Researcher: A binder at this site must pair with exposed acidic groups that water already solvates well, while covering the hydrophobic side chains among them. The target is bacterial bis(5'-nucleosyl)-tetraphosphatase (symmetrical), and the binder is a nanobody.

Target sequence: MEDKMNQLMYSKKYTTLTRNELIQAVQNQMSRKRFQHVLGVEQAAIQLAEKYGASTEAASIAALTHDYAKERSDKEMQDLIYREQFDLEMLEYGSNIWHGPLGAFLVEHELGISDPDILNAIRHHTIGAEKMTVLEQVIYVADYIEPGRNFPSVENARKIAAENLQAAVQYETKQTLQHLIEKNRKIYPKTIATYNKWVANP

Starting nanobody: EVQLVESGGRLVRTGGSLRLSCAASGSINSSIIMGWFRQAPGKEREVVALIQLSGGRTWHADFVKGRFTISRDNAKNTVYLQMNSLKPEDTAVYYCAASDSETAKQYWGQGTQVTVSS

Backbone model:
Amino acid sequence: MEDKMNQLMYSKKYTTLTRNELIQAVQNQMSRKRFQHVLGVEQAAIQLAEKYGASTEAASIAALTHDYAKERSDKEMQDLIYREQFDLEMLEYGSNIWHGPLGAFLVEHELGISDPDILNAIRHHTIGAEKMTVLEQVIYVADYIEPGRNFPSVENARKIAAENLQAAVQYETKQTLQHLIEKNRKIYPKTIATYNKWVANP
Amino acid sequence: EVQLVESGGRLVRTGGSLRLSCAASGSINSSIIMGWFRQAPGKEREVVALIQLSGGRTWHADFVKGRFTISRDNAKNTVYLQMNSLKPEDTAVYYCAASDSETAKQYWGQGTQVTVSS
């Protein structure tokens, strides 16, 4: 598996960077532990993309960049919300809500990646969306099932993802909302919109 | 696809008041956030105030808090900036801006000049 990823040649369709150059740019933004998670997501995303018919190159790029903004300071992210006129309700939350939408902006503007499907896969990878392309579903699920995850629901999620990508989205979405409720966490409204479309009325 | 037209910029004295208007047209929907930015000569453009069209949530920069108020006329797709207690430091070109949080597209007006004389 790692050998296939090391041999992945980018076509320049989505970025002028090679995979190794992109990895270095991403690695500079985060801790070693976060970076190992990112590599695990890439591995899972490529496998899912092959299976369900998304570009493996796009899946690699989206996976490597999905957490690009995860470790940015709260002040930097808040300033970005104001300056770039993001949803002001996001200010009531933290990095878990911010890093998808703001990360997509930063990946576009700092790394020069402009493909809408890749940017939307980053944007929606935590919260989901009412409509998600195959690539968006791949990244959403890969982030949940990547090999380094060991929380209780992960093995069931992996079994489902092996058989049906949309069912994996549904399962992940339900489990995520249950977790937020169990922990008395504030629920961003778009999380409910994703649940309503994927779980309650698929 | 969003067009923005500012109006109301003029010369006022220190301590005076002024109201800016921004009329929005085109593809206006609930995901649009509107606001005011300003740029003084030789300085970077800075955000002044924002309003989220769905729900009407507002935000104001600290340097204008208590003096400027952003508001909206729901019937007209028009956003206002009421500027009170004006200072010479408020002299700038004021830009109306809009952003579609779903498409990440940003739109800008041409700007209106506000000059505050001492």

Modeller: The site centres on the target's loop of Gln85, Phe86 and Asp87, with helical residues on either side. Every structure and binding effect here is computed rather than measured. Each step mutates the incumbent, meaning the best nanobody so far.

Researcher: The binder's Ser99, in CDR3, rests against target Gln85. If the incumbent acquires Ser99→Gln, which way does predicted binding move?

Modeller: Sharply downward, with no reliable pose. The longer side chain may lack room beside the target loop.

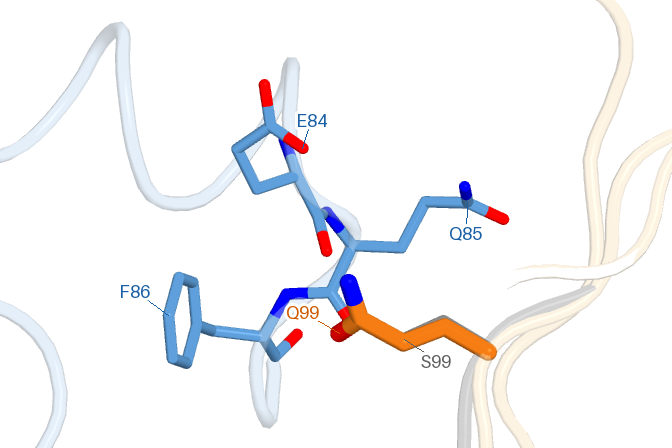
Ser99→Gln overlaid on the earlier pose, with the old side chain gray, the new one orange, and target Glu84, Gln85 and Phe86 blue. These views use one predicted model apiece and draw its polar contacts as dashes; the text goes by what most predictions agree on, which may be fewer bonds.

Researcher: Leu50 in CDR2 lies against target Tyr82 and Leu88. Verdict on Leu50→Thr?

Modeller: Strongly detrimental in the prediction, and the binder's placement becomes uncertain. Threonine is shorter and more polar, so it probably covers that hydrophobic pair poorly.

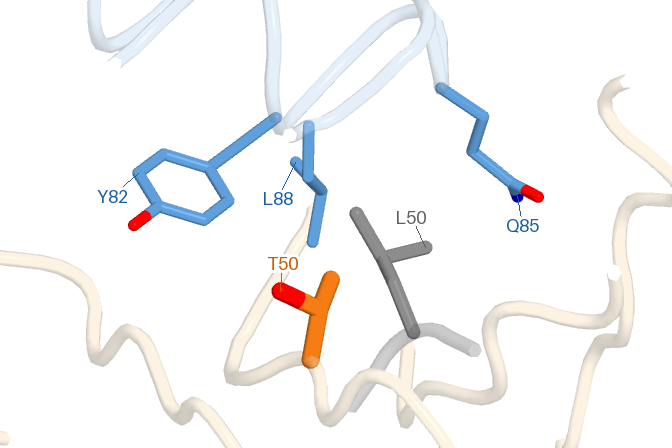
Leu50→Thr beside target Tyr82, Gln85 and Leu88.

Researcher: Back at the serine touching target Gln85, does Ser99→Val make the binder stickier?

Modeller: No, it is predicted to be far less sticky, without a dependable pose. Polar glutamine and nonpolar valine both fare badly, which suggests that size is the difficulty.

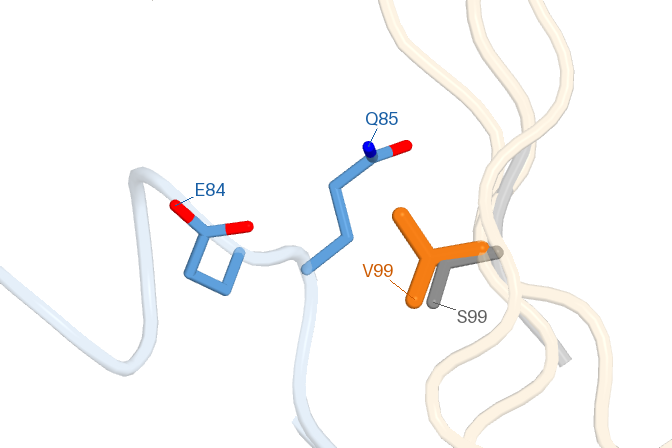
Ser99→Val on the earlier pose, near target Glu84 and Gln85.

Researcher: Take Leu50→His + Arg57→Met + Gln106→Tyr. Leu50 covers the hydrophobic pair. Arg57, in CDR2, touches target Leu88, hydrogen-bonds to its backbone and forms a salt bridge with Glu92. Gln106, in CDR3, hydrogen-bonds to target Glu84's side chain and backbone. Where would binding go?

Modeller: Far downward, the prediction says, and no convincing complex emerges. Losing the arginine's charge could contribute, but the three effects cannot be separated.

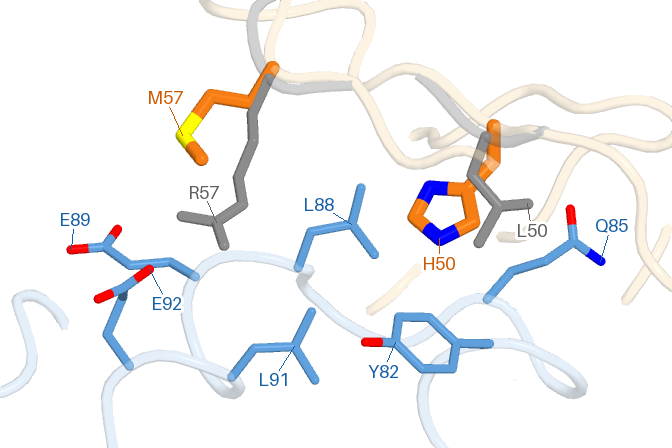
Leu50→His + Arg57→Met on the earlier pose, with target Tyr82, Leu88 and Glu92.

Researcher: What is the verdict on Arg57→Tyr alone, replacing that partner of target Leu88 and Glu92?

Modeller: Highly detrimental, as modelled, with no trustworthy pose. Tyrosine offers packing surface but no positive charge, which this acidic patch seems to favor.

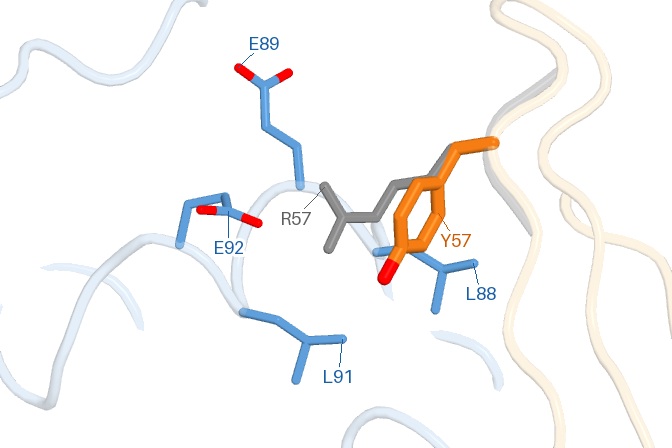
Arg57→Tyr on the earlier pose, near target Leu88, Glu89 and Glu92.

Researcher: Does Gln106→Asn, at the binder's hydrogen bonds to target Glu84, make it stickier?

Modeller: No, less sticky by prediction, and the pose is uncertain. The amide survives, but with one methylene fewer it may fall short of its partner.

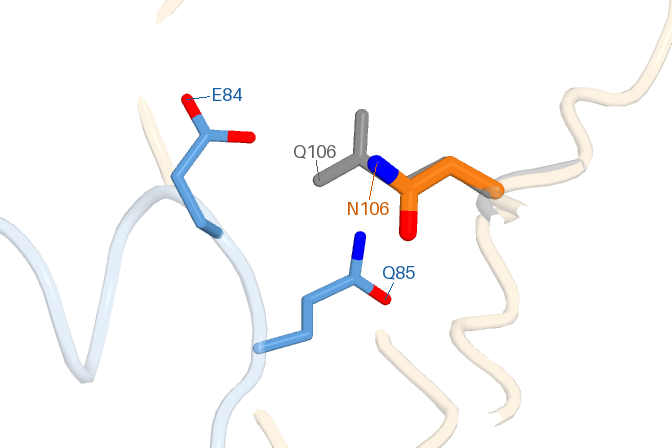
Gln106→Asn on the earlier pose, beside target Glu84 and Gln85.

Researcher: Suppose the incumbent acquires Arg57→Ser + Ala97→Val + Ser99→Gly. The arginine holds target Leu88 and Glu92, while the alanine grazes target Gln85 and the serine rests on it. Which way does binding move?

Modeller: Steeply downward in the prediction, leaving no reliable contacts to inspect. The missing charge is again a plausible cause, though no mutation is isolated.

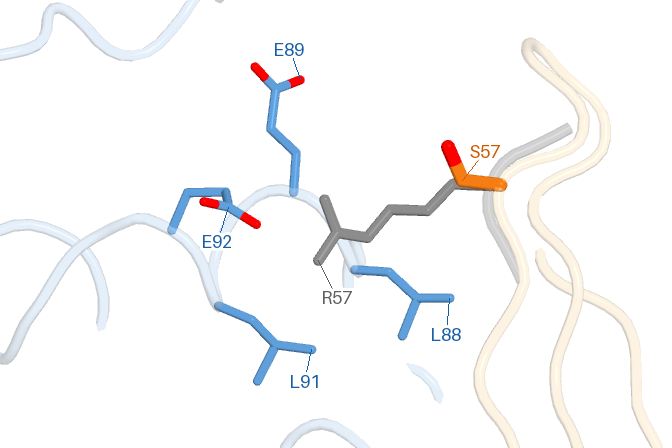
Arg57→Ser on the earlier pose, with target Leu88, Glu89 and Glu92.

Researcher: Verdict on Arg57→Phe + Ala97→Gln + Ala98→Thr? That replaces the same arginine and two CDR3 alanines that only brush target Gln85.

Modeller: Predicted to be very detrimental, with no settled pose. Lost charge or crowding near the loop could be responsible. The starting design remains the incumbent.

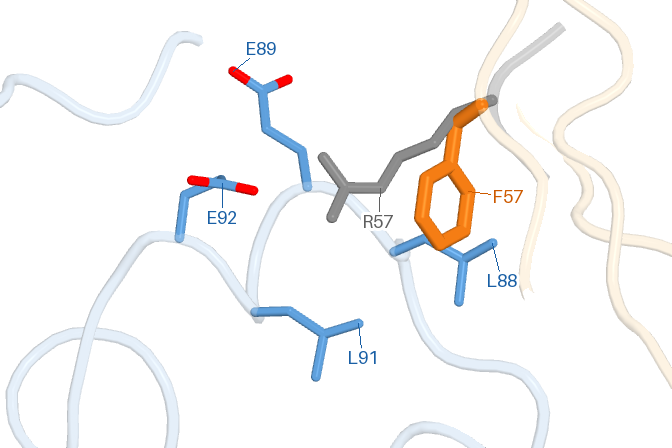
Arg57→Phe on the earlier pose, near target Leu88, Glu89 and Glu92.

Researcher: Gln52 in CDR2 hydrogen-bonds to target Asp87 and the backbone of Leu88. Does Gln52→Asn make the binder stickier?

Modeller: Yes, it is predicted to be stickier, and it becomes the incumbent. Asn52 keeps both bonds and also nestles against target Leu88. Binder Arg57 gains a salt bridge to target Glu89, and binder Trp59 now touches Leu88. The shorter amide may let CDR2 sit closer.

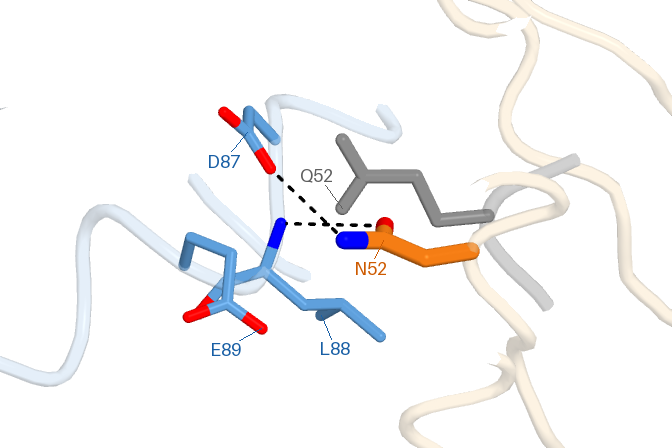
Gln52→Asn beside target Asp87, Leu88 and Glu89.

Researcher: Binder Arg57 now lies along target Leu88 and Glu92 and pairs with the charges of Glu89 and Glu92. Where would Arg57→Asn send binding?

Modeller: A long way down, as computed, with the binder's position unresolved. A short, neutral amide presumably cannot replace either the reach or the charge.

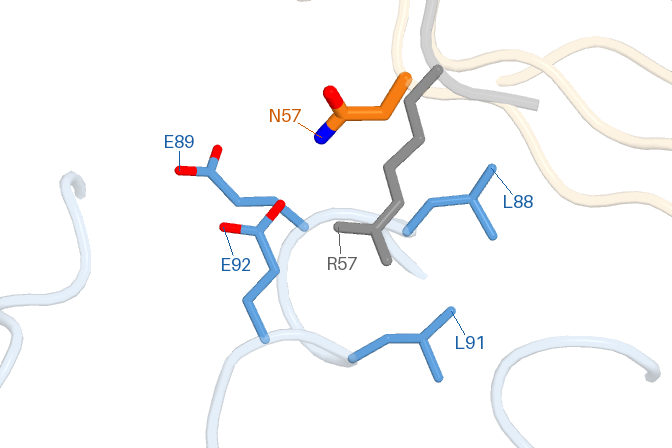
Arg57→Asn with target Leu88, Glu89 and Glu92.

Researcher: Verdict on Ile33→Tyr + Leu50→Ser + Trp59→Lys? Ile33 in CDR1 contacts target Phe86 and Asp87, and the other two each touch target Tyr82 and Leu88.

Modeller: Severely detrimental in the model, and no credible pose results. Stripping hydrophobic surface from CDR2 is a likely cost, while the tyrosine's own effect is unknown.

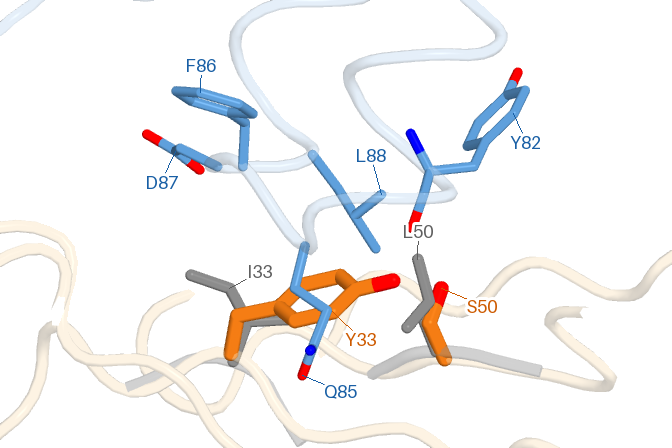
Ile33→Tyr + Leu50→Ser on the earlier pose, near target Tyr82, Phe86, Asp87 and Leu88.

Researcher: Consider Met34→Val + Ser99→Gly + Ala104→Arg. The methionine has no consistent target contact, the serine touches target Gln85 and now hydrogen-bonds to its backbone, and the alanine skims target Arg123. Is this variant stickier?

Modeller: Yes, stickier by prediction, and all three mutations carry forward. Arg104 hydrogen-bonds to the backbone of target Glu84 and Gln85 and leans on Phe86, while Val34 and Gly99 only graze Gln85. Binder Ile33 and Ala97 gain backbone hydrogen bonds to Gln85, and Ile33 shifts its packing from Phe86 to Gln85. Target Leu88 loses its bond to Asn52 and its contact with Trp59. Glycine may make room for the loop while arginine secures it, but neither can be credited alone.

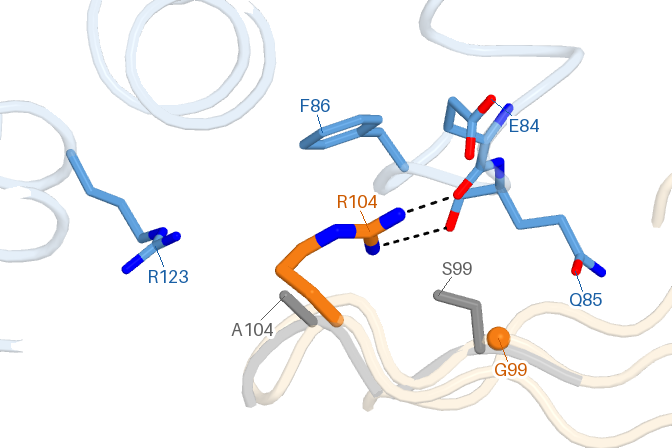
Ala104→Arg + Ser99→Gly with target Glu84, Gln85, Phe86 and Arg123.

Researcher: Glu102 in CDR3 forms a salt bridge with target Lys190. With Glu102→Trp, which direction does binding take?

Modeller: Downward, the model suggests. Tryptophan lies against the lysine, but that contact apparently does not repay the lost charge pair.

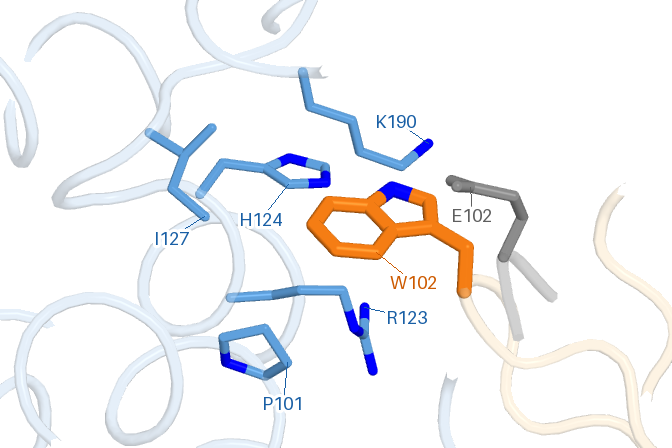
Glu102→Trp among target Arg123, His124, Ile127 and Lys190.

Researcher: Binder Trp59 both touches and hydrogen-bonds to target Tyr82. Verdict on Trp59→Gln?

Modeller: Detrimental, as predicted. Glutamine makes both kinds of contact too, so these do not explain the drop. The indole's broader surface may matter.

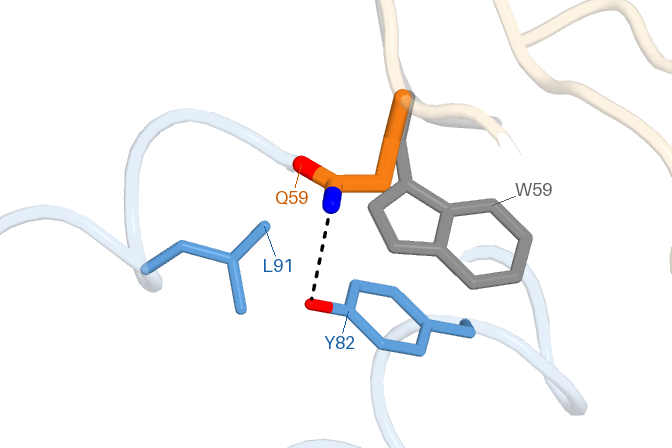
Trp59→Gln beside target Tyr82 and Leu91.

Researcher: Ile32 in CDR1 makes no lasting contact with the target. Does Ile32→Phe make the binder stickier?

Modeller: Yes, it is computed to be stickier, and Phe32 joins the incumbent. It has no steady contact either, but neighbouring Ile33 regains target Phe86, and binder Asn52 recovers its bond to the backbone of target Leu88. The effect may be indirect, through the shape of CDR1.

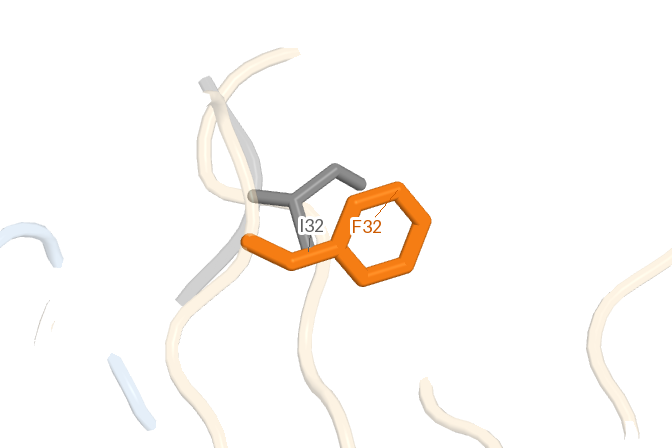
Ile32→Phe, with no target residue near enough to draw.

Researcher: Imagine Arg57→Lys + Gly99→Thr + Gln106→Tyr. The arginine bridges target Glu89 and Glu92, the glycine brushes target Gln85, and the glutamine now hydrogen-bonds to Gln85. Which way does binding go?

Modeller: Far downward, by prediction. Lys57 touches target Leu88 and Glu89 but keeps a salt bridge only to Glu92. Thr99 contacts and hydrogen-bonds to target Gln85, and Tyr106 bonds to target Glu84's side chain and backbone. The lost bridge or added bulk may outweigh these new bonds, though the blame cannot be divided.

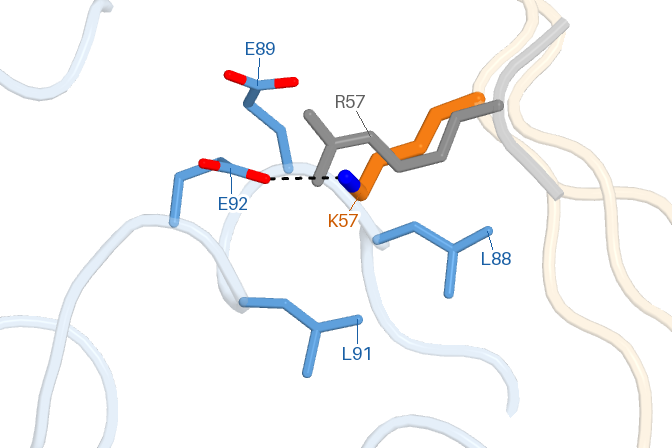
Arg57→Lys with target Leu88, Glu89 and Glu92.

Researcher: Verdict on Asn52→Arg, replacing the amide that bonds to target Asp87 and Leu88?

Modeller: Heavily detrimental in the prediction. The binder adopts a different pose, with Arg52 against target Glu89 and salt-bridged to it and Glu92. The extra charge may draw the binder away from a better fit.

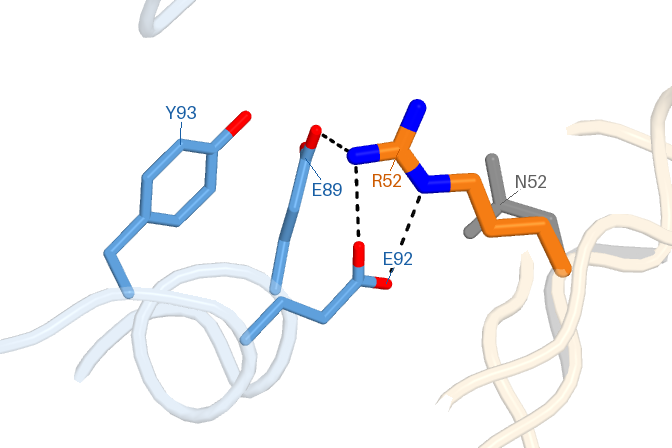
Asn52→Arg, with the old binder overlaid on the new pose, near target Glu89, Glu92 and Tyr93.

Researcher: Does Ile51→Trp + Arg57→His + Arg104→His make it stickier? Ile51 scarcely reaches target Leu88, Arg57 pairs with target Glu89 and Glu92, and Arg104 holds target Glu84, Gln85 and Phe86.

Modeller: No, it is expected to be much less sticky, and no firm pose appears. Histidine is shorter than arginine and mostly neutral, and tryptophan may crowd CDR2. Any of these could contribute.

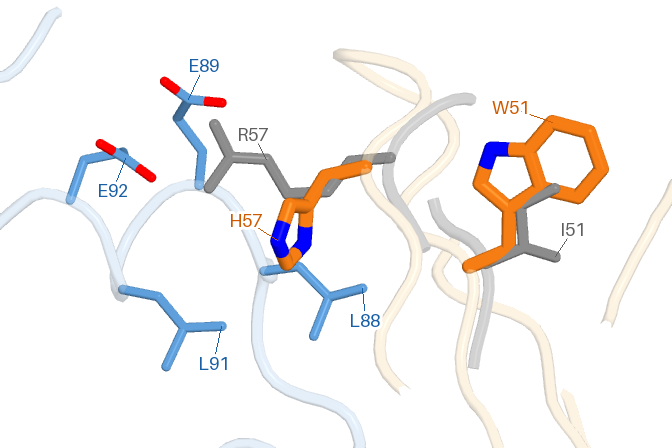
Arg57→His + Ile51→Trp on the earlier pose, near target Leu88, Glu89 and Glu92.

Researcher: Which design ranks highest overall?

Modeller: The one carrying Ile32→Phe + Met34→Val + Gln52→Asn + Ser99→Gly + Ala104→Arg. It is predicted to bind far better than the start, with moderate confidence in its interface.

Its sequence: EVQLVESGGRLVRTGGSLRLSCAASGSINSSFIVGWFRQAPGKEREVVALINLSGGRTWHADFVKGRFTISRDNAKNTVYLQMNSLKPEDTAVYYCAAGDSETRKQYWGQGTQVTVSS

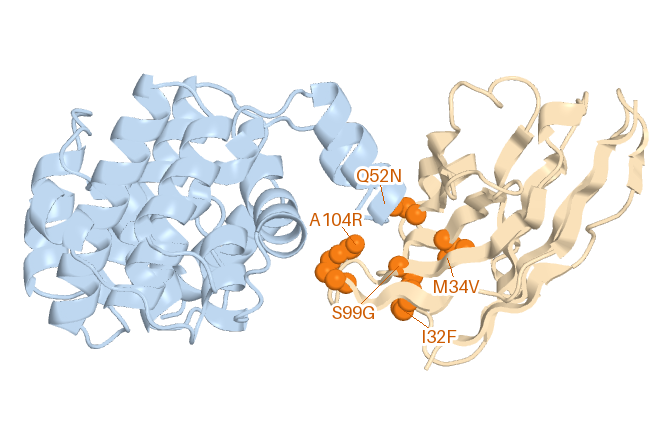
The whole final complex, with the target pale blue, the binder pale orange, and side chains that differ from the start as orange spheres.

Researcher: So what does this target want from a binder?

Modeller: The predictions favor hydrophobic cover for target Tyr82 and Leu88, supplied by binder Leu50 with Trp59 beside the tyrosine. They favor a short amide at binder position 52 for target Asp87 and the Leu88 backbone. Opposite charges help where they are well placed: binder Arg57 against target Glu89 and Glu92, and binder Glu102 against target Lys190.

Around target Gln85, the favored design uses packing from binder Ile33 and framework Phe37, backbone bonds from Ile33 and Ala97, and the long amide of Gln106. It combines a tiny residue at binder position 99 with Val34 and an Arg104 that reaches the loop's backbone, although those changes are supported only as a group. Phenylalanine at position 32 appears to help from outside the interface.

In the binder, the predictions argue against bulk at 99, replacing Arg57, smaller polar residues at 50 or 59, a shorter amide at 106, tryptophan at 102 and arginine at 52. Even on this acidic surface, an added positive charge seems useful only where it fits the existing pose.